Substitutions in a helical minibinder directed at a fungal acylphosphatase

The site considered here, on an acylphosphatase from Tremellomycetes, sets charged side chains, amides and exposed loop backbone beside tyrosine rings and a valine. A binder must cover the nonpolar surfaces while compensating the polar groups for the water it displaces. All structures and binding outcomes described here are computed predictions, and none comes from an experiment.

The target sequence is: MGNDLIHYKVTGEVQGVNFRYYTQKEGNKLGLRGWVRNERDSSVEGVAAGPADKVKEFRVYLQKGPSAATVEKLHLVSEKHDASEEEISKALGGGSKGYEVR

The starting binder, a helical protein of 76 residues, is: MSLSRAMRILRRLVRRLMGDEYDRFRDEIDRGYDRIERRFRGRGQLSQDDMNEFDNMSDEVMEELDRMLERYRRSR

Computed backbone of the complex, before any changes:
Amino acid sequence: MGNDLIHYKVTGEVQGVNFRYYTQKEGNKLGLRGWVRNERDSSVEGVAAGPADKVKEFRVYLQKGPSAATVEKLHLVSEKHDASEEEISKALGGGSKGYEVR
Amino acid sequence: MSLSRAMRILRRLVRRLMGDEYDRFRDEIDRGYDRIERRFRGRGQLSQDDMNEFDNMSDEVMEELDRMLERYRRSR
């Protein structure tokens, strides 16, 4: 039982709506490691790593977003099943124990 | 986005977060709003950099209130 690793981008009306705050809460609720940040192109970008079923649940959350958001598209930049700890550490930039806002 | 629209969104989210405890923490809530409004006073539209800073401040307010609410509920 390995970890899945996704790198995602969310577009739409997704900034100014506390997207990162709610995404951090959801990621930590699901026991995922990762990060989420605002991008200059008005998208929200992030990484999530953990059990496959929890990463799948997190993707469902991202497609909807928090209540104030209007998510137009969830783009999976990459997805890896059974990612190694080295791959996860590289995506996290040295490792977070939980899900954080960057 | 305008400051007024951004604040309207934040006020709605705070109301949902605090629920029945809104009045108990009214002073703390109002202080959070005042801090944000003072930072962006006089702005008609928020630039991209303004929006990022607004989101940071808004998240801090939400986190502070969330912690207060959790502490209150544990102490009951």

The binder meets the target through its first and third helices. Each variant is made from the best design so far, called the incumbent, and is compared with it.

The first variant carries N52L in the third helix, where binder Asn52 hydrogen-bonds to target Asn38. Predicted affinity is lower. Leucine rests against target Asn38 and Arg40, but its side chain cannot form a hydrogen bond, and in this setting the packing apparently does not repay that loss.

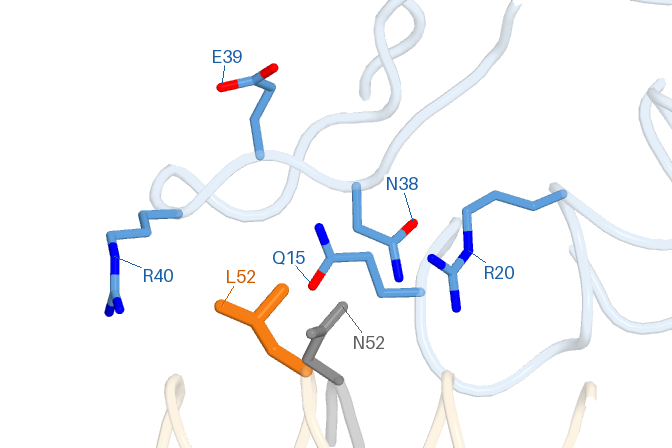
N52L near target Asn38 and Arg40, with the old side chain in gray, the new one in orange and target residues in blue. Throughout, dashed lines are the polar contacts of just the one model drawn; the discussion ignores those that don't recur across predictions.

The next variant combines R5A, R16G and D55E. In the incumbent, binder Arg5 forms a salt bridge with target Glu13, Arg16 hydrogen-bonds to target Ser67, and Asp55 hydrogen-bonds to the target's Gly16 backbone and Asn38. The combination is predicted to impair binding severely. No reliable placement of the binder emerges, so its new contacts are unknown. Removing the arginines, putting glycine in a helix and lengthening the acid could each contribute.

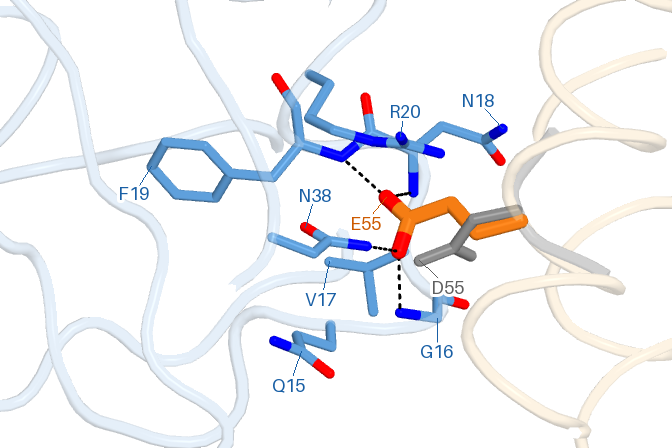
D55E beside the target segment from Gln15 to Arg20 and target Asn38.

R5L alone replaces the first-helix arginine that pairs with target Glu13. This variant is expected to be a weaker binder. Its position on the target is again uncertain, so loss of the charge pair is only a plausible explanation.

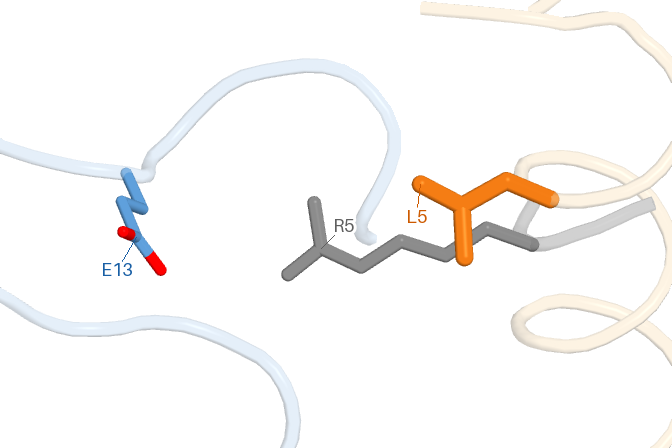
R5L with target Glu13.

Further along the first helix, L13N replaces a leucine that lies against target Asn18 and Tyr22. Predicted affinity is much higher, and the variant becomes the incumbent. Binder Asn13 keeps the tyrosine contact while hydrogen-bonding to target Asn18 and the backbone of target Val17. Elsewhere, binder Met62 gains contact with target Tyr22, and binder Asn52 loses its hydrogen bond to target Asn38. An amide of roughly leucine's size probably satisfies polar groups that leucine merely covers.

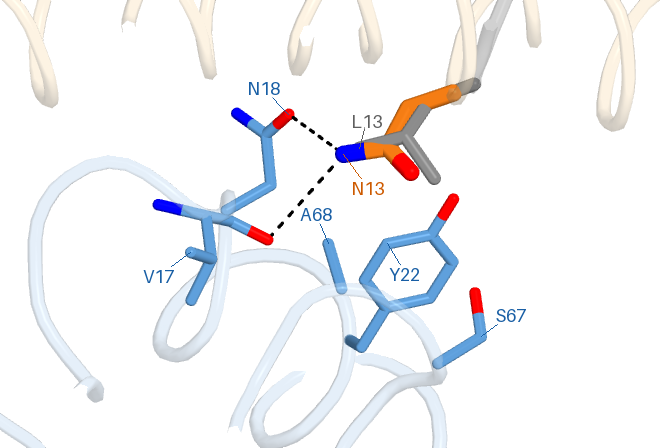
L13N among target Val17, Asn18 and Tyr22.

D59T alters a third-helix aspartate that hydrogen-bonds to target Asn18, forms a salt bridge with target Arg20 and touches target Tyr21. The substitution is predicted to destabilize the complex. Threonine trades these interactions for contact with target Val101. Binder Asn52 recovers its bond to target Asn38, but binder Asn13 loses its bond to the target backbone. The missing negative charge beside the arginine is a likely cause.

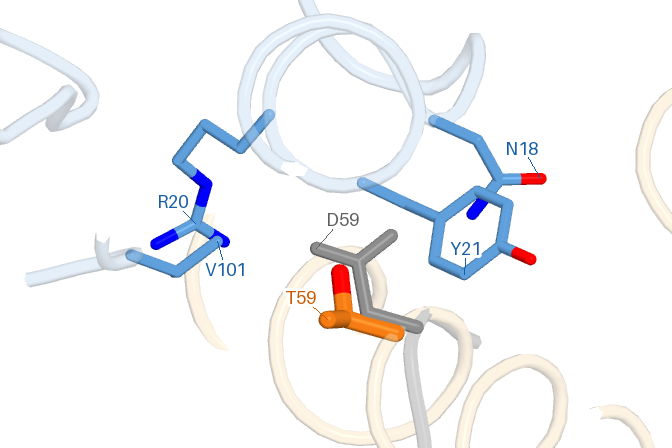
D59T with target Asn18, Arg20, Tyr21 and Val101.

N13S shortens the binder asparagine that engages target Val17, Asn18 and Tyr22. The change is computed to be unfavorable. Serine retains only the hydrogen bond to Asn18, and binder Met62 also loses contact with target Tyr22. Polarity alone therefore seems insufficient without the reach of the amide.

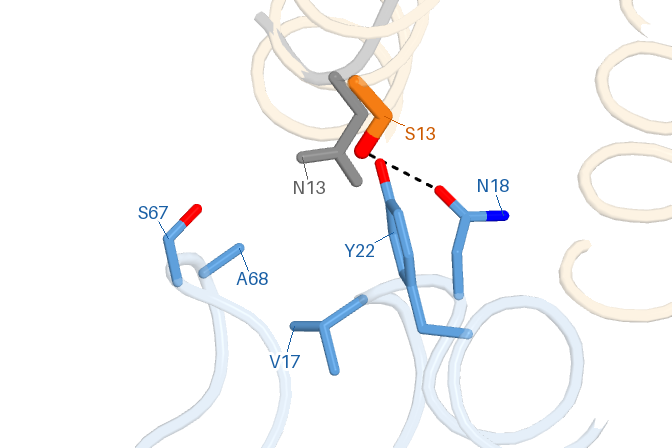
N13S beside target Val17, Asn18 and Tyr22.

I9M, R16S and N52Y are then made together. Binder Ile9 sits against target Val17, Arg16 bonds to target Ser67, and Asn52 now only grazes target Arg20 and Asn38. Predicted affinity is much lower. Methionine makes only glancing contact with target Gly16, Val17 and Ala68, and serine finds no lasting partner. Tyrosine meets target Asn38, while binder Asp55 gains contact with target Gln15. A loosened first helix may explain the result, although the substitutions cannot be judged separately.

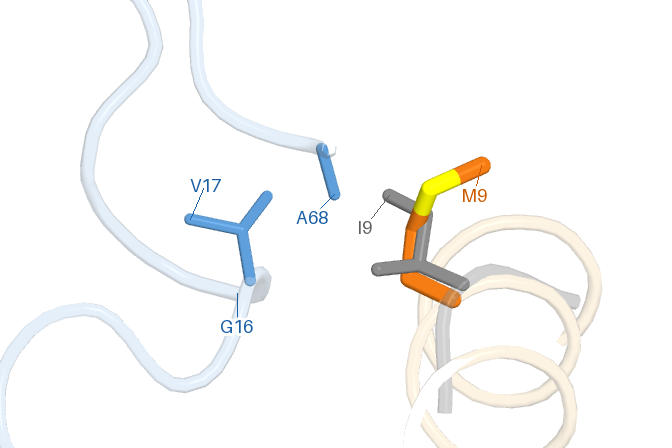
I9M near target Gly16, Val17 and Ala68.

Another variant joins Y22L, E63M and E64N. The binder's own Tyr22, in its second helix, and its Glu64 have no persistent contact with the target, whereas Glu63 lies against target Tyr21 and hydrogen-bonds to target Gln24. The set is predicted to improve binding, and all three substitutions are carried forward. Binder Met63 keeps the tyrosine contact without the hydrogen bond, and Leu22 and Asn64 remain unengaged. Methionine may suit the aromatic ring better than a carboxylate does, but the contacts do not establish this, and effects within the binder are also possible.

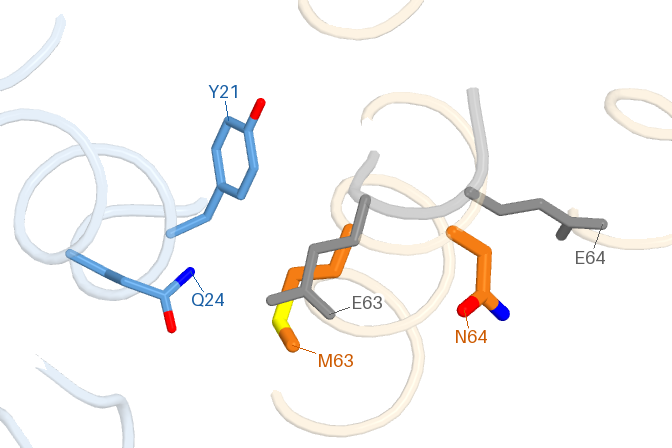
E63M and E64N with target Tyr21 and Gln24.

D59Q returns to the binder aspartate that pairs with target Asn18 and Arg20. A weaker binder is expected. Glutamine leaves those partners, bonding instead to the backbone of target Tyr21 and lying against that residue and target Val101. As with threonine, new contacts made by a neutral side chain appear not to replace those of the carboxylate.

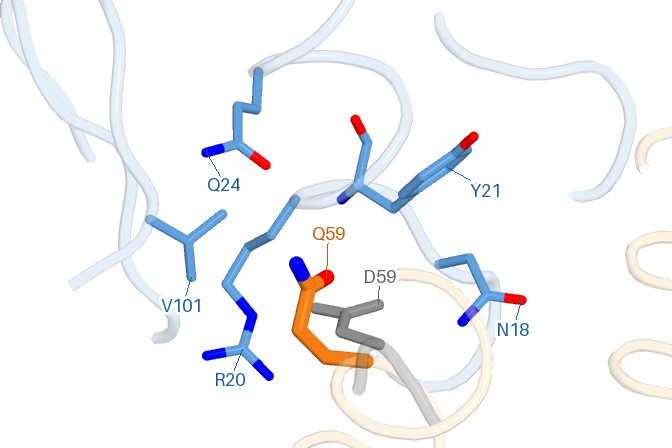
D59Q among target Asn18, Arg20, Tyr21 and Val101.

N52L is now made in the current incumbent, where binder Asn52 only brushes target Asn38. Here it is predicted to stabilize the complex, and it is retained. Leucine lies against target Asn38 and Arg40, just as it does in the first variant. The difference probably lies in what it replaces: the asparagine's hydrogen bond has lapsed with L13N, so the packing now comes at little cost. The same substitution can thus have opposite predicted effects in different backgrounds.

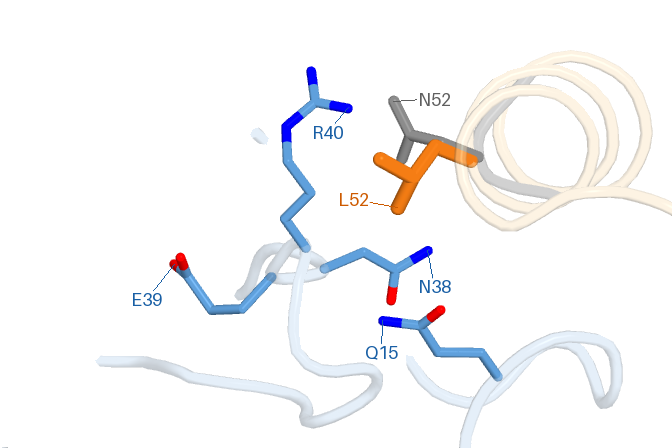
N52L with target Gln15, Asn38, Glu39 and Arg40.

V61A trims a third-helix valine that has no sustained contact with the target. Predicted affinity is essentially unchanged, and the incumbent stands. Alanine is likewise unengaged, which suggests that the interface depends little on this side chain.

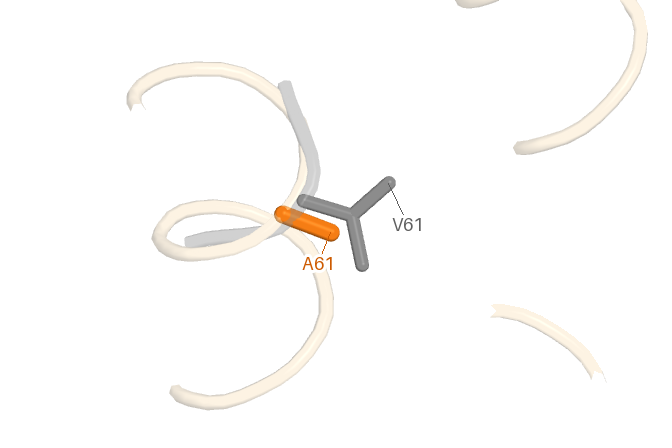
V61A, with no target residue close enough to be drawn.

I9Y, R16T and D66A span both contacting helices. Binder Ile9 and Arg16 meet target Val17 and Ser67, respectively, while Asp66 packs against and hydrogen-bonds to target Tyr21 and forms a salt bridge with target Lys25. The variant is computed to be strongly unfavorable. The new tyrosine contacts target Val17 and Ala68, but threonine has no stable partner and alanine scarcely reaches Tyr21. Binder Met51 also loses its contact with target Gln15. The polar interactions lost at positions 16 and 66 are plausible causes, though neither is isolated.

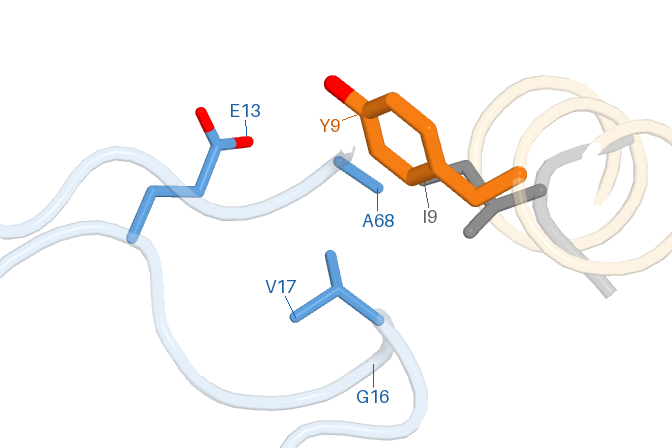
I9Y near target Glu13, Gly16, Val17 and Ala68.

L10V, N13T and S58N all surround target Asn18. Binder Leu10 touches it lightly, Asn13 and Ser58 hydrogen-bond to it, and Asn13 also rests on target Tyr22. Together the substitutions are predicted to impair binding greatly. The new residues preserve these local contacts, which therefore do not explain the result. Further away, binder Gln48, Met51 and Met63 lose packing against target Arg40, Gln15 and Tyr21, respectively. Altered side-chain shapes around Asn18 may shift the seating of the third helix.

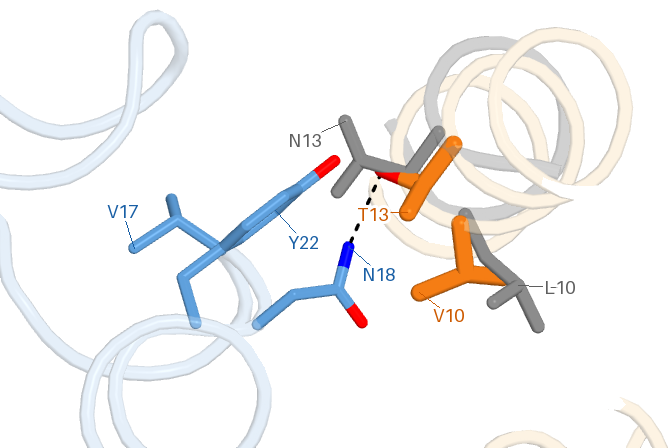
N13T and L10V with target Val17, Asn18 and Tyr22.

N56D places an acid where binder Asn56 hydrogen-bonds to target Arg20. The change is computed to be about neutral and is not kept. Aspartate forms a salt bridge with the arginine, but the added attraction may be offset by the cost of desolvating a charge close to binder Asp55 and Asp59.

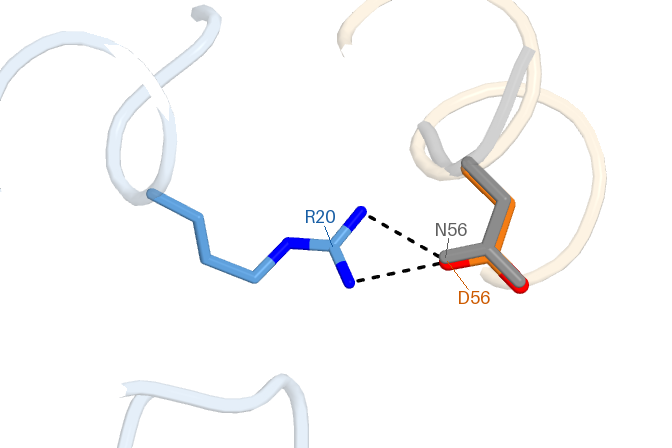
N56D with target Arg20.

L3P replaces a leucine near the start of the first helix that has no regular partner on the target. Predicted binding stays about the same, and the incumbent is retained. Proline makes no lasting contact either, although binder Met1, Met63 and Glu70 gain interactions with target Gly16, Val101 and Lys25, respectively. Proline is often tolerated in a helix's first turn, and additional contacts evidently need not raise predicted affinity.

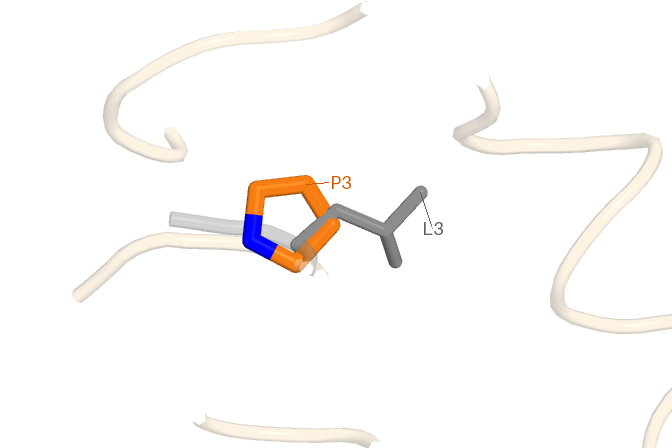
L3P, with no target residue near enough to appear.

The following variant carries L10H, D49Y and D66S. Binder Leu10 grazes target Asn18, Asp49 forms a salt bridge with target Arg40, and Asp66 engages target Tyr21 and Lys25. It is expected to be a much weaker binder. Histidine remains marginal, tyrosine lies against and hydrogen-bonds to Arg40, and serine bonds to Lys25 but loses Tyr21. Packing by binder Gln48, Met51 and Leu52 also diminishes. Exchanging salt bridges for neutral hydrogen bonds at both ends of the third helix's contact face probably contributes.

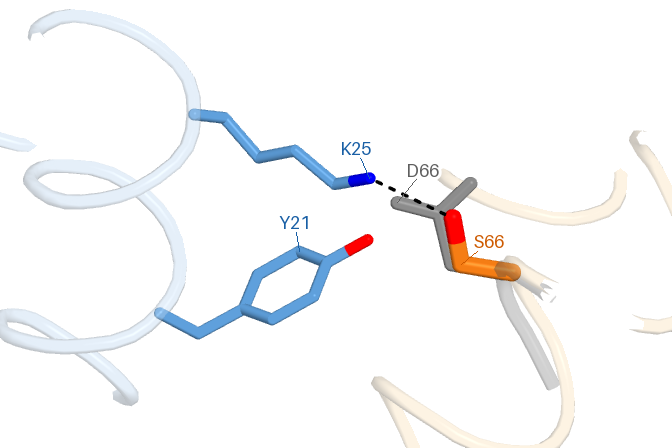
D66S with target Tyr21 and Lys25.

S4R, N56D and D66E change binder Ser4, which has no steady partner, Asn56, which bonds to target Arg20, and Asp66, which holds target Tyr21 and Lys25. Predicted affinity is comparable to that of the incumbent, which remains in place. Binder Arg4 is unengaged, and Asp56 again pairs with Arg20. Glu66 preserves the aspartate's interactions and also lies along Lys25, suggesting that this position tolerates extra length when the charge is kept.

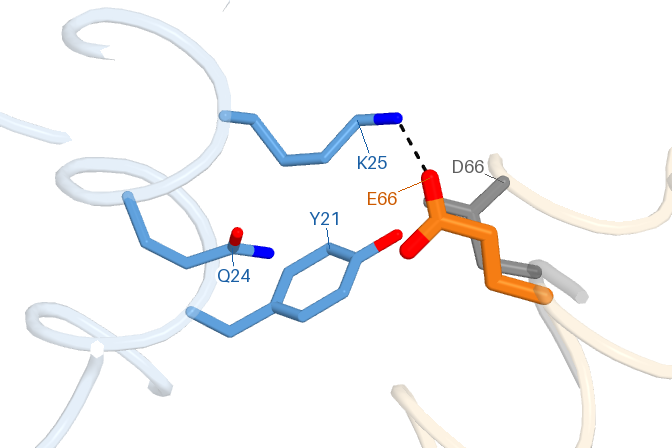
D66E beside target Tyr21, Gln24 and Lys25.

M1Q, N56W and D66M alter the same partners of target Arg20, Tyr21 and Lys25, along with binder Met1, which skims target Gln15 and Gly16. The combination is predicted to destabilize the complex markedly. Glutamine has no persistent contact, tryptophan leaves Arg20 for target Val101 and Arg102, and Met66 keeps only the packing against Tyr21. Binder Met51 loses contact with target Gln15. Nonpolar bulk seems a poor replacement for the polar interactions, although each substitution's share is unknown.

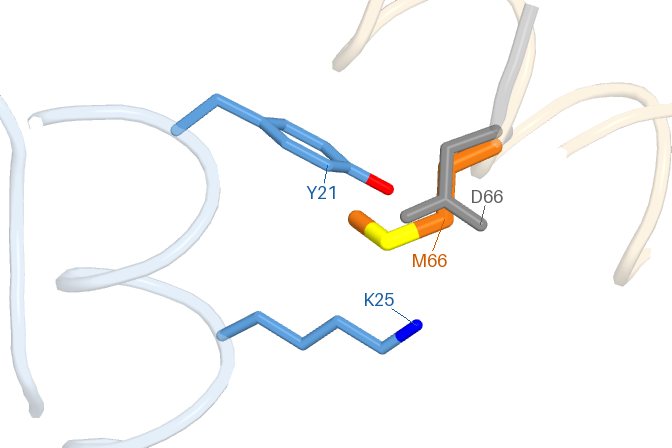
D66M with target Tyr21 and Lys25.

The best design overall carries L13N, Y22L, N52L, E63M and E64N. Its predicted affinity is much higher than that of the starting binder, and its interface is modelled with confidence.

Its sequence is: MSLSRAMRILRRNVRRLMGDELDRFRDEIDRGYDRIERRFRGRGQLSQDDMLEFDNMSDEVMMNLDRMLERYRRSR

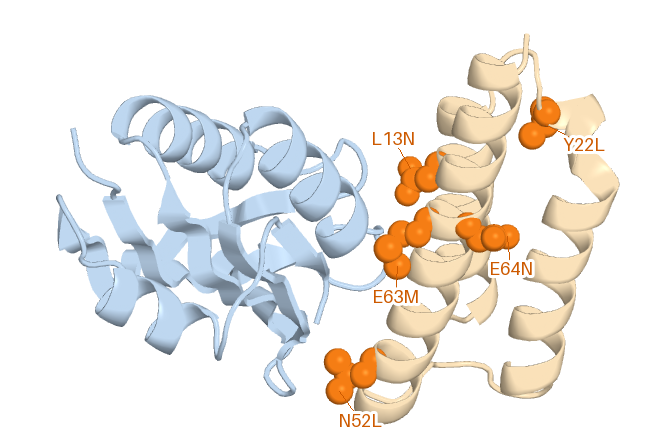
The final complex, with the target in pale blue, the binder in pale orange and side chains that differ from the start as orange spheres.

On the binder's first helix, the predictions favor asparagine over leucine or serine at position 13, where it bonds to target Asn18 while covering target Tyr22. It is flanked by Ile9 against target Val17 and Arg16 reaching target Ser67, although these are varied only in combinations. Keeping binder Arg5 is also favored, even though its salt bridge is not among the final contacts.

On the third helix, the predictions favor acids opposite the target's basic residues: binder Asp49 at Arg40, Asp59 at Arg20, and aspartate or glutamate at position 66 for Lys25 and Tyr21. Of these, only Asp59 is supported by single substitutions. Binder Gln48, Asp55 and Ser58 supply hydrogen bonds, and position 56 accepts asparagine or aspartate. Nonpolar packing comes from binder Met51 on target Gln15, Met62 and Met63 on target Tyr21, and Leu52 on target Asn38 and Arg40, the leucine being favored where it displaces no hydrogen bond. The predictions argue against neutralizing the acids that form salt bridges, shortening Arg16, or reshaping several residues around target Asn18 at once.